Client: My target is a cupin domain-containing protein from Pseudomonadota, possibly just one domain of it: MAIPHTHPGQPVDIAAAVAAGALSATALFKSRDLEVIRLLIPAGKGLPPHRVPGEITVQCVSGQIEIGLDGESAQLAPGQLLYLTGDAMHSVLAITDACALVTIALQAPSTVL
My starting design is an antibody Fv: VH: QVQLVQSGAELKKPGSSVKVSCKASGYTFTSYSMNWVKQAPGQGLEWIGRIKTKYGTTHYNQDFKDKATLTVDKSTNTAYMELSSLRSEDTAVYYCARFLVEFLADWGQGTLVTVSS VL: DIQMTQSPSTLSASVGDRVTITCKASENIYGYLSWYQQKPGKAPKLLIYGASTLQTGVPSRFSGSGSGTDFTLTISSLQPDDFATYYCGQLRRKHYTFGQGTKVEVK

Backbone model:
């Protein structure tokens, strides 16, 4: 089920149950400067290696997550966070059913607001 | 575009050593590990090891830890693999390849090393 | 080490055939599987990573599926350019390992 984006000042629930079978990526909001995504990841599923232009953070909310990096990996347990520079290649794997919060710093376009 | 250009074929005698080079261009050399892969004649692919190009940190396949030495020269964007105490079973094509987390995206053209008496 | 076993070792096929190659890992590698194509005298070329994601520039007739220990590479309609040897590889856990290869040749 798609949920509407939150608004400035309006709280949104992060925690949610992991549905069997498929990874769920839900944008909680996207502003000019930030996008925040909740990932719900069944055990054994994840995102293959990819990159985004801006810096990102990955925060483990529940479960256990492995982040693949260049020749290394990082384990995230609830309460842990890491960040990556722009264009850093990485992958995501849920070792157990997991919930993660991903924050993406968006590069402002060359337009005047 | 990404290119990995390896040094030319080598004919070596048993007991000698060889150093294969792999010059990288078209990407930020220090942002990606370089991996080396062996392919003996008519055989499959065998991973030798990787080197993190930024700091020179290495990780080897145990079967090659006493055979191969990986190094880099960041000033020339070049990776090297040295094979020591060459024997006939070291006859193979050796590839360098750029590592992207869990796969080898870009490969050099290969360097044939032949070890014969 | 994680052993990667491909089937079949050799496959004879005609242009237009649907080709299926399997790869089995000796232990759970989740989706950490990549597929490579190699033509005689040439370096391997990446086709698929993350079990199912096509590398840029790879024709859509190639697809990958599977997770855990059992993986499949499919060519939906074989083209003349597709006669080659195919390797699966896991490059994430322990020593990186490849399958022994599957040669796809003209029937």
């Amino acid at each position: 089920m798609a949920i509407p984006h939150t608004h400035p000042g309006q709280p949104v629930d992060i925690a949610a149950a992991v549905a069997a079978g498929a990874l769920s990526a839900t944008a909680l909001f996207k502003s000019r400067d930030l996008e925040v995504i909740r990932l719900l990841i069944p055990a054994g599923k994840g995102l293959p290696p990819h990159r985004v232009p801006g810096e990102i953070t990955v925060q483990c909310v529940s479960g256990q997550i492995e982040i693949g990096l260049d020749g290394e990996s990082a384990q995230l347990a609830p309460g842990q966070l890491l960040y990556l520079t722009g264009d850093a290649m990485h992958s995501v794997l849920a070792i157990t059913d997991a919930c993660a919060l991903v924050t993406i710093a968006l590069q402002a376009p060359s337009t005047v607001l | 575009q990404v290119q990995l250009v390896q040094s030319g074929a080598e004919l070596k005698k048993p007991g000698s050593s060889v150093k294969v080079s792999c010059k990288a261009s078209g990407y930020t050399f220090t942002s990606y590990s370089m991996n080396w892969v062996k392919q003996a004649p008519g055989q499959g692919l065998e991973w030798i090891g990787r080197i993190k190009t930024k700091y020179g940190t290495t990780h080897y396949n145990q079967d090659f830890k006493d055979k191969a030495t990986l190094t880099v020269d960041k000033s020339t964007n070049t990776a090297y693999m040295e094979l020591s105490s060459l024997r006939s079973e070291d006859t193979a094509v050796y590839y360098c390849a750029r590592f992207l987390v869990e796969f080898l995206a870009d490969w050099g053209q290969g360097t044939l090393v032949t070890v014969s008496s | 080490d994680i052993q990667m076993t491909q089937s079949p070792s050799t496959l004879s096929a005609s242009v237009g055939d649907r080709v299926t190659i399997t790869c089995k890992a000796s232990e759970n590698i989740y989706g950490y599987l990549s597929w490579y194509q190699q033509k005689p005298g040439k370096a391997p070329k990446l086709l698929i990573y993350g079990a199912s994601t096509l590398q840029t520039g790879v024709p859509s007739r190639f697809s990958g599926s599977g997770s855990g220990t059992d993986f499949t590479l499919t060519i939906s309609s074989l083209q003349p350019d597709d006669f080659a040897t195919y390797y699966c590889g896991q490059l994430r856990r322990k020593h990186y390992t490849f399958g022994q290869g599957t040669k796809v040749e003209v029937k």
How does it sit?

Consultant: All structures and binding changes here are computed, not measured. Numbering is sequential along each chain; H: and L: mark the antibody's heavy and light chains, and unprefixed residues are the target's.

In CDR-H3, H:Val101 packs against Pro49, Gly68, Leu69, Met89 and His90. H:Ser33, H:Arg50 and H:Lys52 make polar contacts along the Asp70–Gly71–Glu72 turn. From the light chain, L:Tyr30 and L:Tyr32 rest on Leu93, while L:Tyr32, L:Arg92 and L:Arg93 engage Glu66.

Client: Does H:S33G + L:R92Y reduce affinity for the target?

Consultant: Yes, predicted affinity drops sharply, and no reliable pose emerges. Glycine lacks the hydroxyl that H:Ser33 offers Asp70, and tyrosine cannot reproduce the L:Arg92 salt bridge to Glu66. Either loss could be responsible.

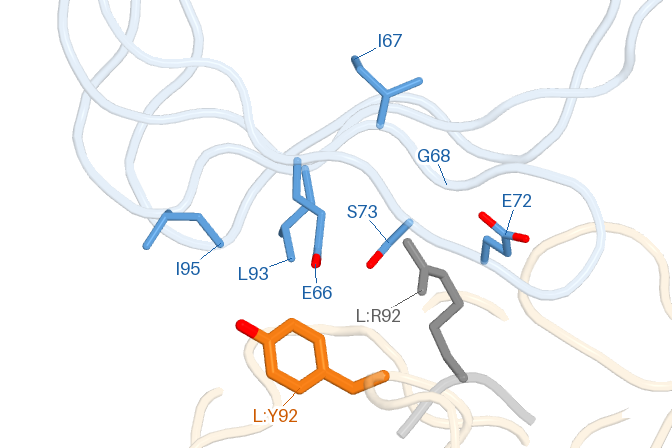
L:R92Y is shown near Glu66 and Leu93, with the old side chain gray, the new one orange and target residues blue. Each close-up shows one of several predicted models, with close polar atoms joined by dashes; the description keeps to bonds found in a majority of the models.

Client: Is H:R50K + L:R92Y + L:R93V worse at binding than the parent sequence?

Consultant: Yes, it is predicted to be far worse, with its placement uncertain. Both CDR-L3 arginines that pair with Glu66 are gone, and lysine may not preserve the H:Arg50 hydrogen bond to the Gly71 backbone.

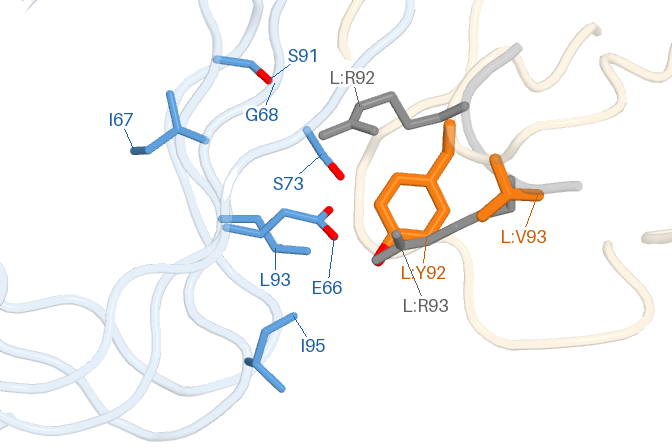
L:R92Y and L:R93V are overlaid on the earlier design's pose near Glu66, Ser91 and Leu93.

Client: True or false: H:S33A + L:Y96I strengthens binding.

Consultant: False; modelled binding gets much weaker, and the antibody finds no clear position. L:Tyr96 only grazes Gly71 in the parent, so the missing serine hydroxyl at Asp70 is the likelier cause, though this pair cannot prove it.

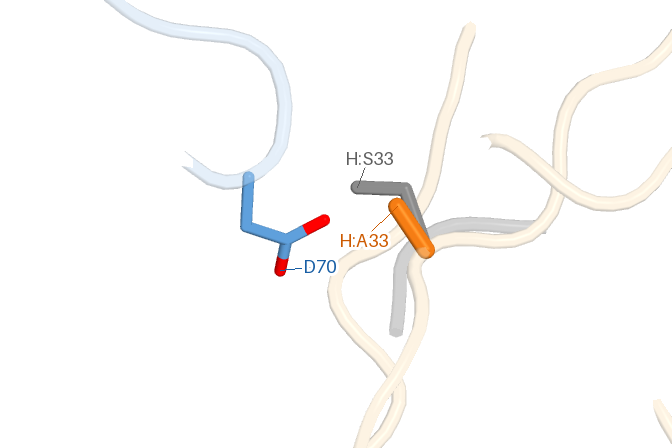
H:S33A is shown beside Asp70.

Client: Does H:S31G + H:V101P + L:R93K represent an improvement?

Consultant: No, a large predicted regression, without a trustworthy pose. H:Ser31 merely brushes Asp70, and lysine keeps the charge facing Glu66. I suspect the proline, which constrains the backbone just where H:Val101 nestles between Pro49 and Met89.

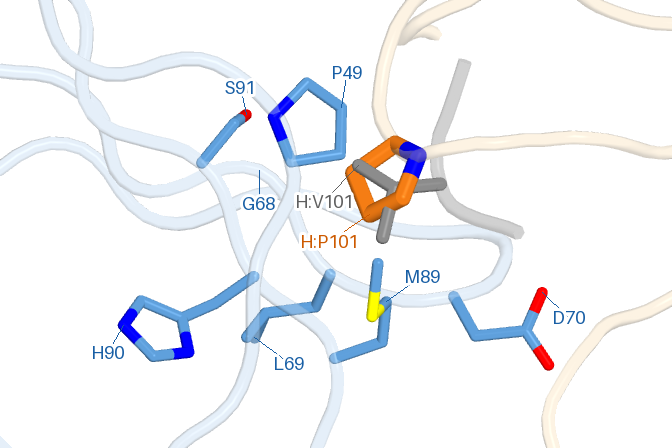
H:V101P is shown among Pro49, Gly68, Leu69, Met89 and His90.

Client: Should I prioritize H:F99L + L:T53Y?

Consultant: Yes, predicted binding rises, and this becomes the parent sequence. In CDR-L2, L:Tyr53 packs on Pro48, which threonine hardly reaches. Aromatic rings stack well on proline, so that may explain the gain. H:Leu99 touches Gly71 more lightly than phenylalanine does, while H:Lys52 shifts its packing from Glu72 to Asp70.

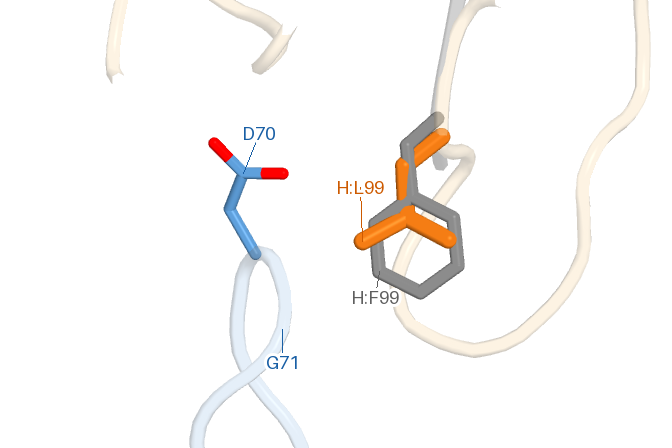
H:F99L is shown next to Asp70 and Gly71.

Client: Would ordering H:L100F + H:F103V + L:Y53R give me a better binder?

Consultant: No, a worse one is expected. H:Phe100 keeps Met89 and adds Pro49, but H:Val103 loses the parent's contact with Pro49. L:Arg53 still packs on Pro48, and H:Lys52 moves its packing back to Glu72. Removing aromatic rings from both prolines plausibly outweighs the added contact.

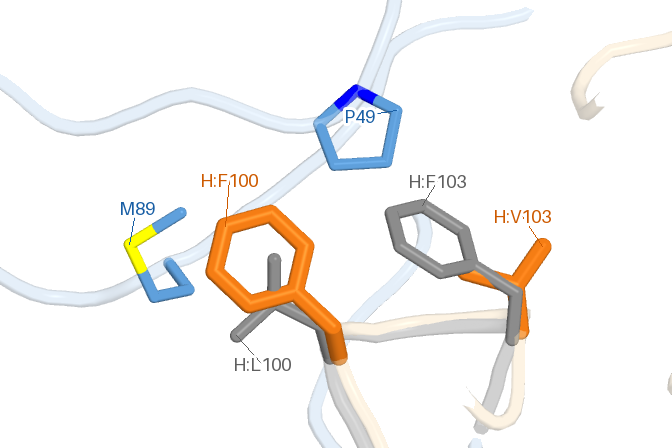
H:L100F and H:F103V are shown with Pro49 and Met89.

Client: Does H:S31A + H:K52R + L:Y49S reduce affinity?

Consultant: Yes, computed affinity decreases. H:Lys52 hydrogen-bonds to the Asp70 backbone and forms a salt bridge with Glu72, whereas arginine only skims Asp70, suggesting that charge alone is insufficient. H:Ala31 and L:Ser49 give up faint contacts, and H:Val101 slips off Leu69.

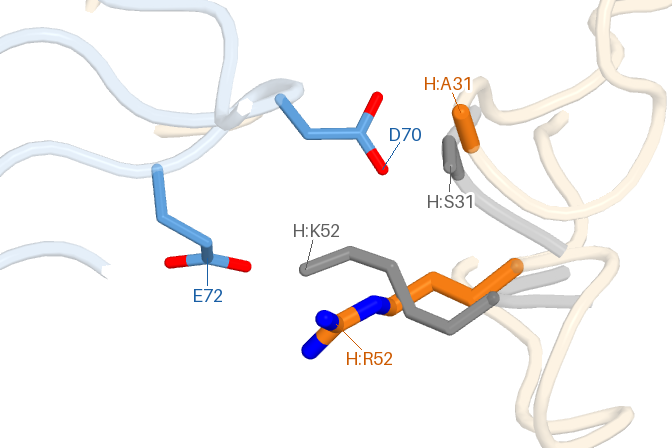
H:K52R and H:S31A are shown near Asp70 and Glu72.

Client: Is H:K52M + H:V101T worse than the parent?

Consultant: Yes, far worse in the prediction, which settles on no pose. Methionine cannot supply lysine's polar bonds to Asp70 and Glu72. Threonine has valine's shape but brings a hydroxyl into a largely nonpolar site, where the parent also makes a backbone hydrogen bond to Gly71.

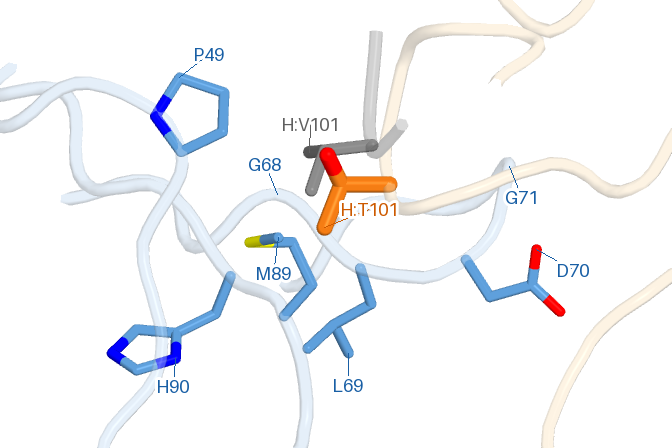
H:V101T is shown with Pro49, Leu69, Gly71 and Met89.

Client: True or false: H:V101T + H:E102T + H:F103V strengthens binding.

Consultant: False; predicted binding weakens greatly, and the docking is unresolved. All three parent residues pack on Pro49, so making them smaller or, at H:101, more polar probably undoes the grip of CDR-H3.

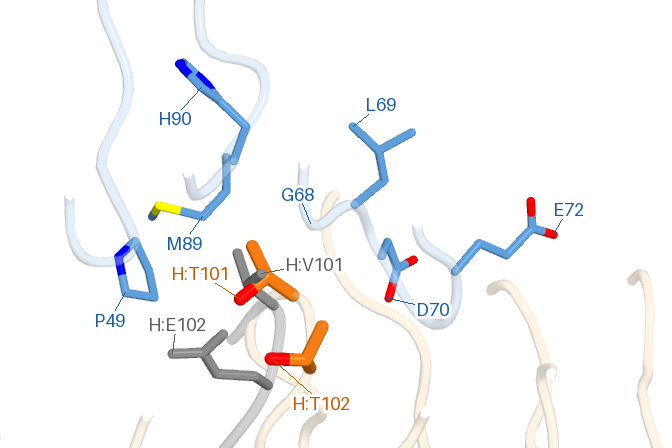
H:V101T and H:E102T are shown near Pro49, Met89 and His90.

Client: Is H:S33V + H:V101T + L:R93K an improvement?

Consultant: No, the model gives a steep regression and no dependable pose. L:Arg93 has no steady contact in this parent, which points toward the heavy chain: H:Val33 has no hydroxyl for Asp70, and H:Thr101 again adds polarity beside Leu69 and Met89.

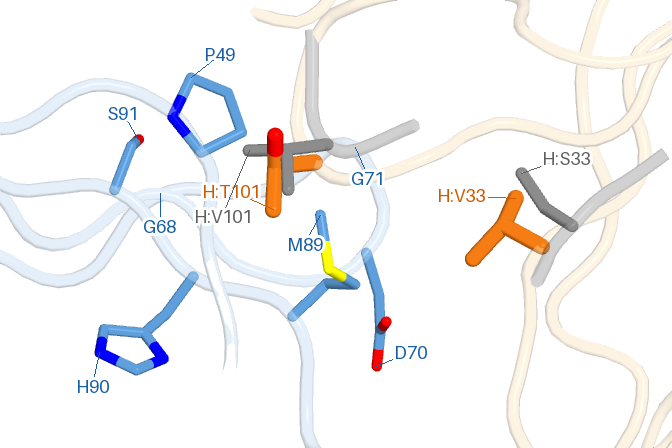
H:V101T and H:S33V are shown with Pro49, Asp70 and Met89.

Client: Should I prioritize H:L99I + L:Y30H + L:K94L?

Consultant: No, predicted binding falls a long way. H:Ile99 packs on Gly71, and L:His30 keeps tyrosine's contacts with Leu93 and Ile95. However, L:Leu94 forfeits lysine's salt bridge to Glu72, and H:Arg50 displaces H:Lys52 as partner to the Asp70 backbone. Disruption around this acidic turn may be the cost.

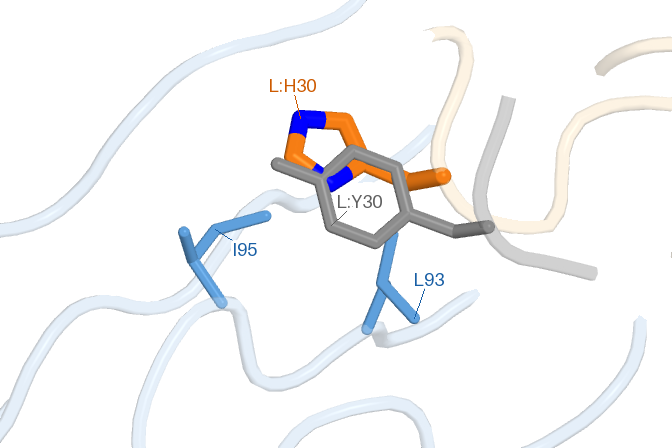
L:Y30H is shown against Leu93 and Ile95.

Client: Would ordering H:R50Y + H:L99R get me a better binder?

Consultant: No, I expect a much worse one. H:Arg99 gains a salt bridge to Asp70, and L:Tyr32 a hydrogen bond to Glu66. But H:Tyr50 loses arginine's bonds to Gly71 and Glu72, and packing is lost at Asp70, Gly71 and Met89. The new charge pair apparently cannot compensate.

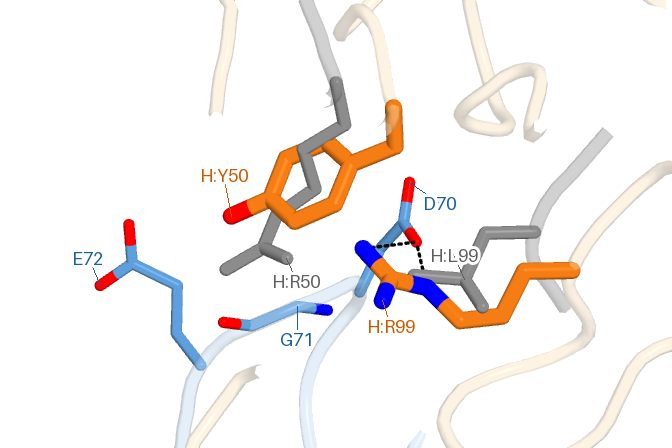
H:R50Y and H:L99R are shown along Asp70, Gly71 and Glu72.

Client: Does H:R50V + H:L100F + H:V101S reduce affinity?

Consultant: Yes, modelled affinity plunges, leaving no credible pose. H:Phe100 appears in an earlier variant that still docks, so the stronger suspects are H:Val50, which lacks arginine's polar reach to Gly71 and Glu72, and H:Ser101, which is small and polar for the Pro49–Met89 site.

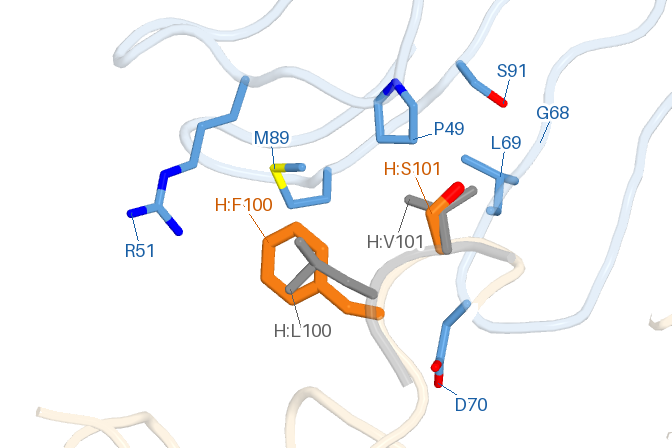
H:V101S and H:L100F are shown near Pro49, Leu69 and Met89.

Client: Is H:Y32I + L:Y30R + L:Y53N worse than the parent?

Consultant: Yes, much worse by prediction, and its orientation is unclear. In the parent, H:Tyr32 hydrogen-bonds to Arg51 and packs on Met89, L:Tyr30 covers Leu93 and Ile95, and L:Tyr53 covers Pro48. Losing these rings together probably strips away too much packing.

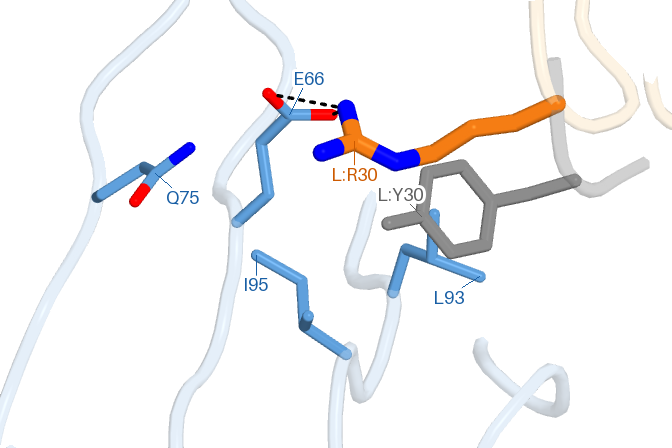
L:Y30R is shown near Glu66, Leu93 and Ile95.

Client: True or false: H:L100T + H:E102Y + L:H95N strengthens binding.

Consultant: True, predicted binding improves, making this the parent sequence. H:Thr100 still packs on Met89, and H:Tyr102 replaces a charged side chain on Pro49 with a ring, plausibly a better match. Neither residue at L:95 makes steady contact. L:Tyr32 gains a hydrogen bond to Glu66, while H:Arg50 loses its Glu72 salt bridge, so that bridge seems dispensable.

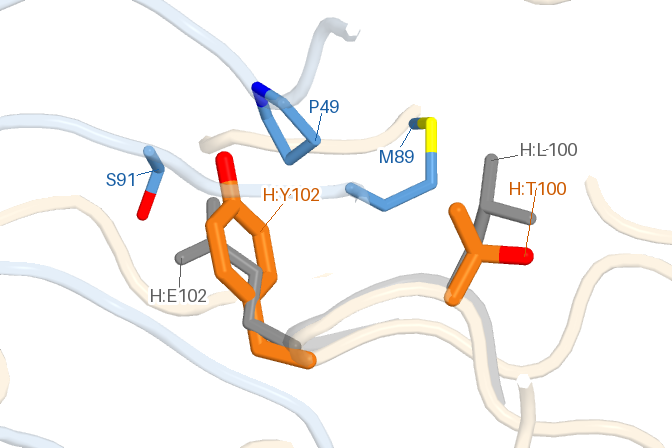
H:E102Y and H:L100T are shown with Pro49, Met89 and Ser91.

Client: Does L:Y30W + L:G31S + L:Y49F represent an improvement?

Consultant: Yes, a computed improvement, and it takes over as the parent sequence. L:Trp30 keeps Leu93 and Ile95 and extends to Gly44, so its broader ring may be what helps. L:Ser31 adds a light touch on Leu93, and framework residue L:Phe49 packs on Pro49 as tyrosine does. H:Arg50 stops packing on Gly71.

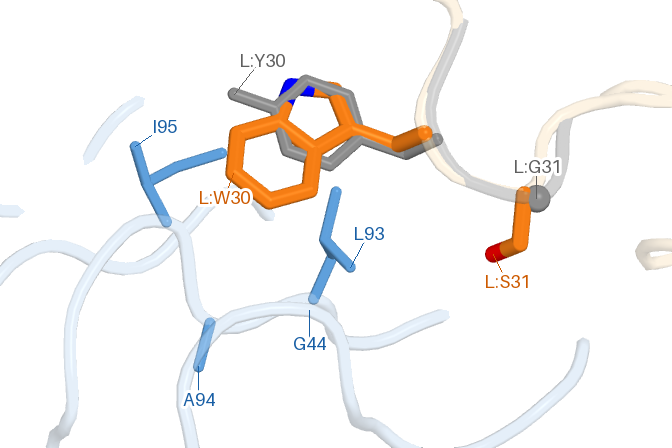
L:Y30W and L:G31S are shown beside Gly44, Leu93 and Ile95.

Client: Should I prioritize H:Y32T + L:Y53E + L:R92Y?

Consultant: No, predicted binding falls, and the pose shifts. H:Thr32 loses Met89, L:Glu53 puts a charge on Pro48, and L:Tyr92 trades the Glu66 salt bridge for a hydrogen bond and packing. H:Lys52 lets go of Asp70, and H:Tyr102 moves from Pro49 to Gly68. These losses seem to outweigh a new bond from L:Tyr32 to Ser91.

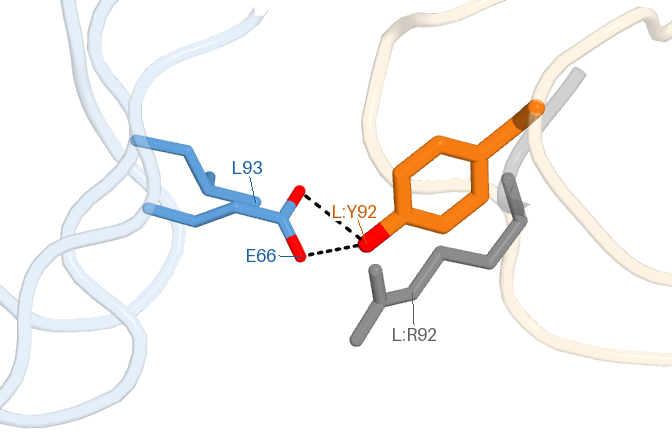
L:R92Y is shown with Glu66 and Leu93.

Client: Which design comes out best overall?

Consultant: The one carrying H:F99L + H:L100T + H:E102Y + L:Y30W + L:G31S + L:Y49F + L:T53Y + L:H95N. It is predicted to bind far better than the start, with a confidently modelled interface: VH: QVQLVQSGAELKKPGSSVKVSCKASGYTFTSYSMNWVKQAPGQGLEWIGRIKTKYGTTHYNQDFKDKATLTVDKSTNTAYMELSSLRSEDTAVYYCARLTVYFLADWGQGTLVTVSS VL: DIQMTQSPSTLSASVGDRVTITCKASENIWSYLSWYQQKPGKAPKLLIFGASYLQTGVPSRFSGSGSGTDFTLTISSLQPDDFATYYCGQLRRKNYTFGQGTKVEVK

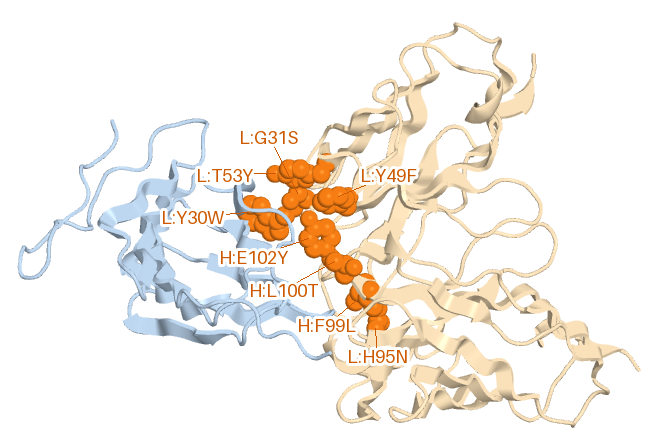
The whole final complex is shown with the target pale blue, the binder pale orange and side chains that differ from the start as orange spheres.

Client: What does this target want from a binder?

Consultant: Every variant combines substitutions, so individual roles are inferred. The predictions favor a compact, nonpolar H:Val101 among Pro49, Gly68, Leu69, Met89 and His90, with its backbone bonded to Gly71. Around it they favor aromatic rings: H:Tyr102, H:Phe103 and L:Phe49 on Pro49, L:Tyr53 on Pro48, H:Tyr32 on Met89, and L:Trp30 across Gly44, Leu93 and Ile95.

The acidic residues appear to need well-placed polar partners: H:Ser33 for Asp70, H:Lys52 for the Asp70 backbone and Glu72, and L:Arg92 with L:Tyr32 for Glu66.

The predictions argue against proline or polar side chains at H:101, removing the H:Ser33 hydroxyl, or giving up the rings over the prolines. Every variant replacing H:Arg50, H:Lys52, L:Arg92 or L:Lys94 is also predicted to bind worse, including those that keep the charge at H:50 or H:52.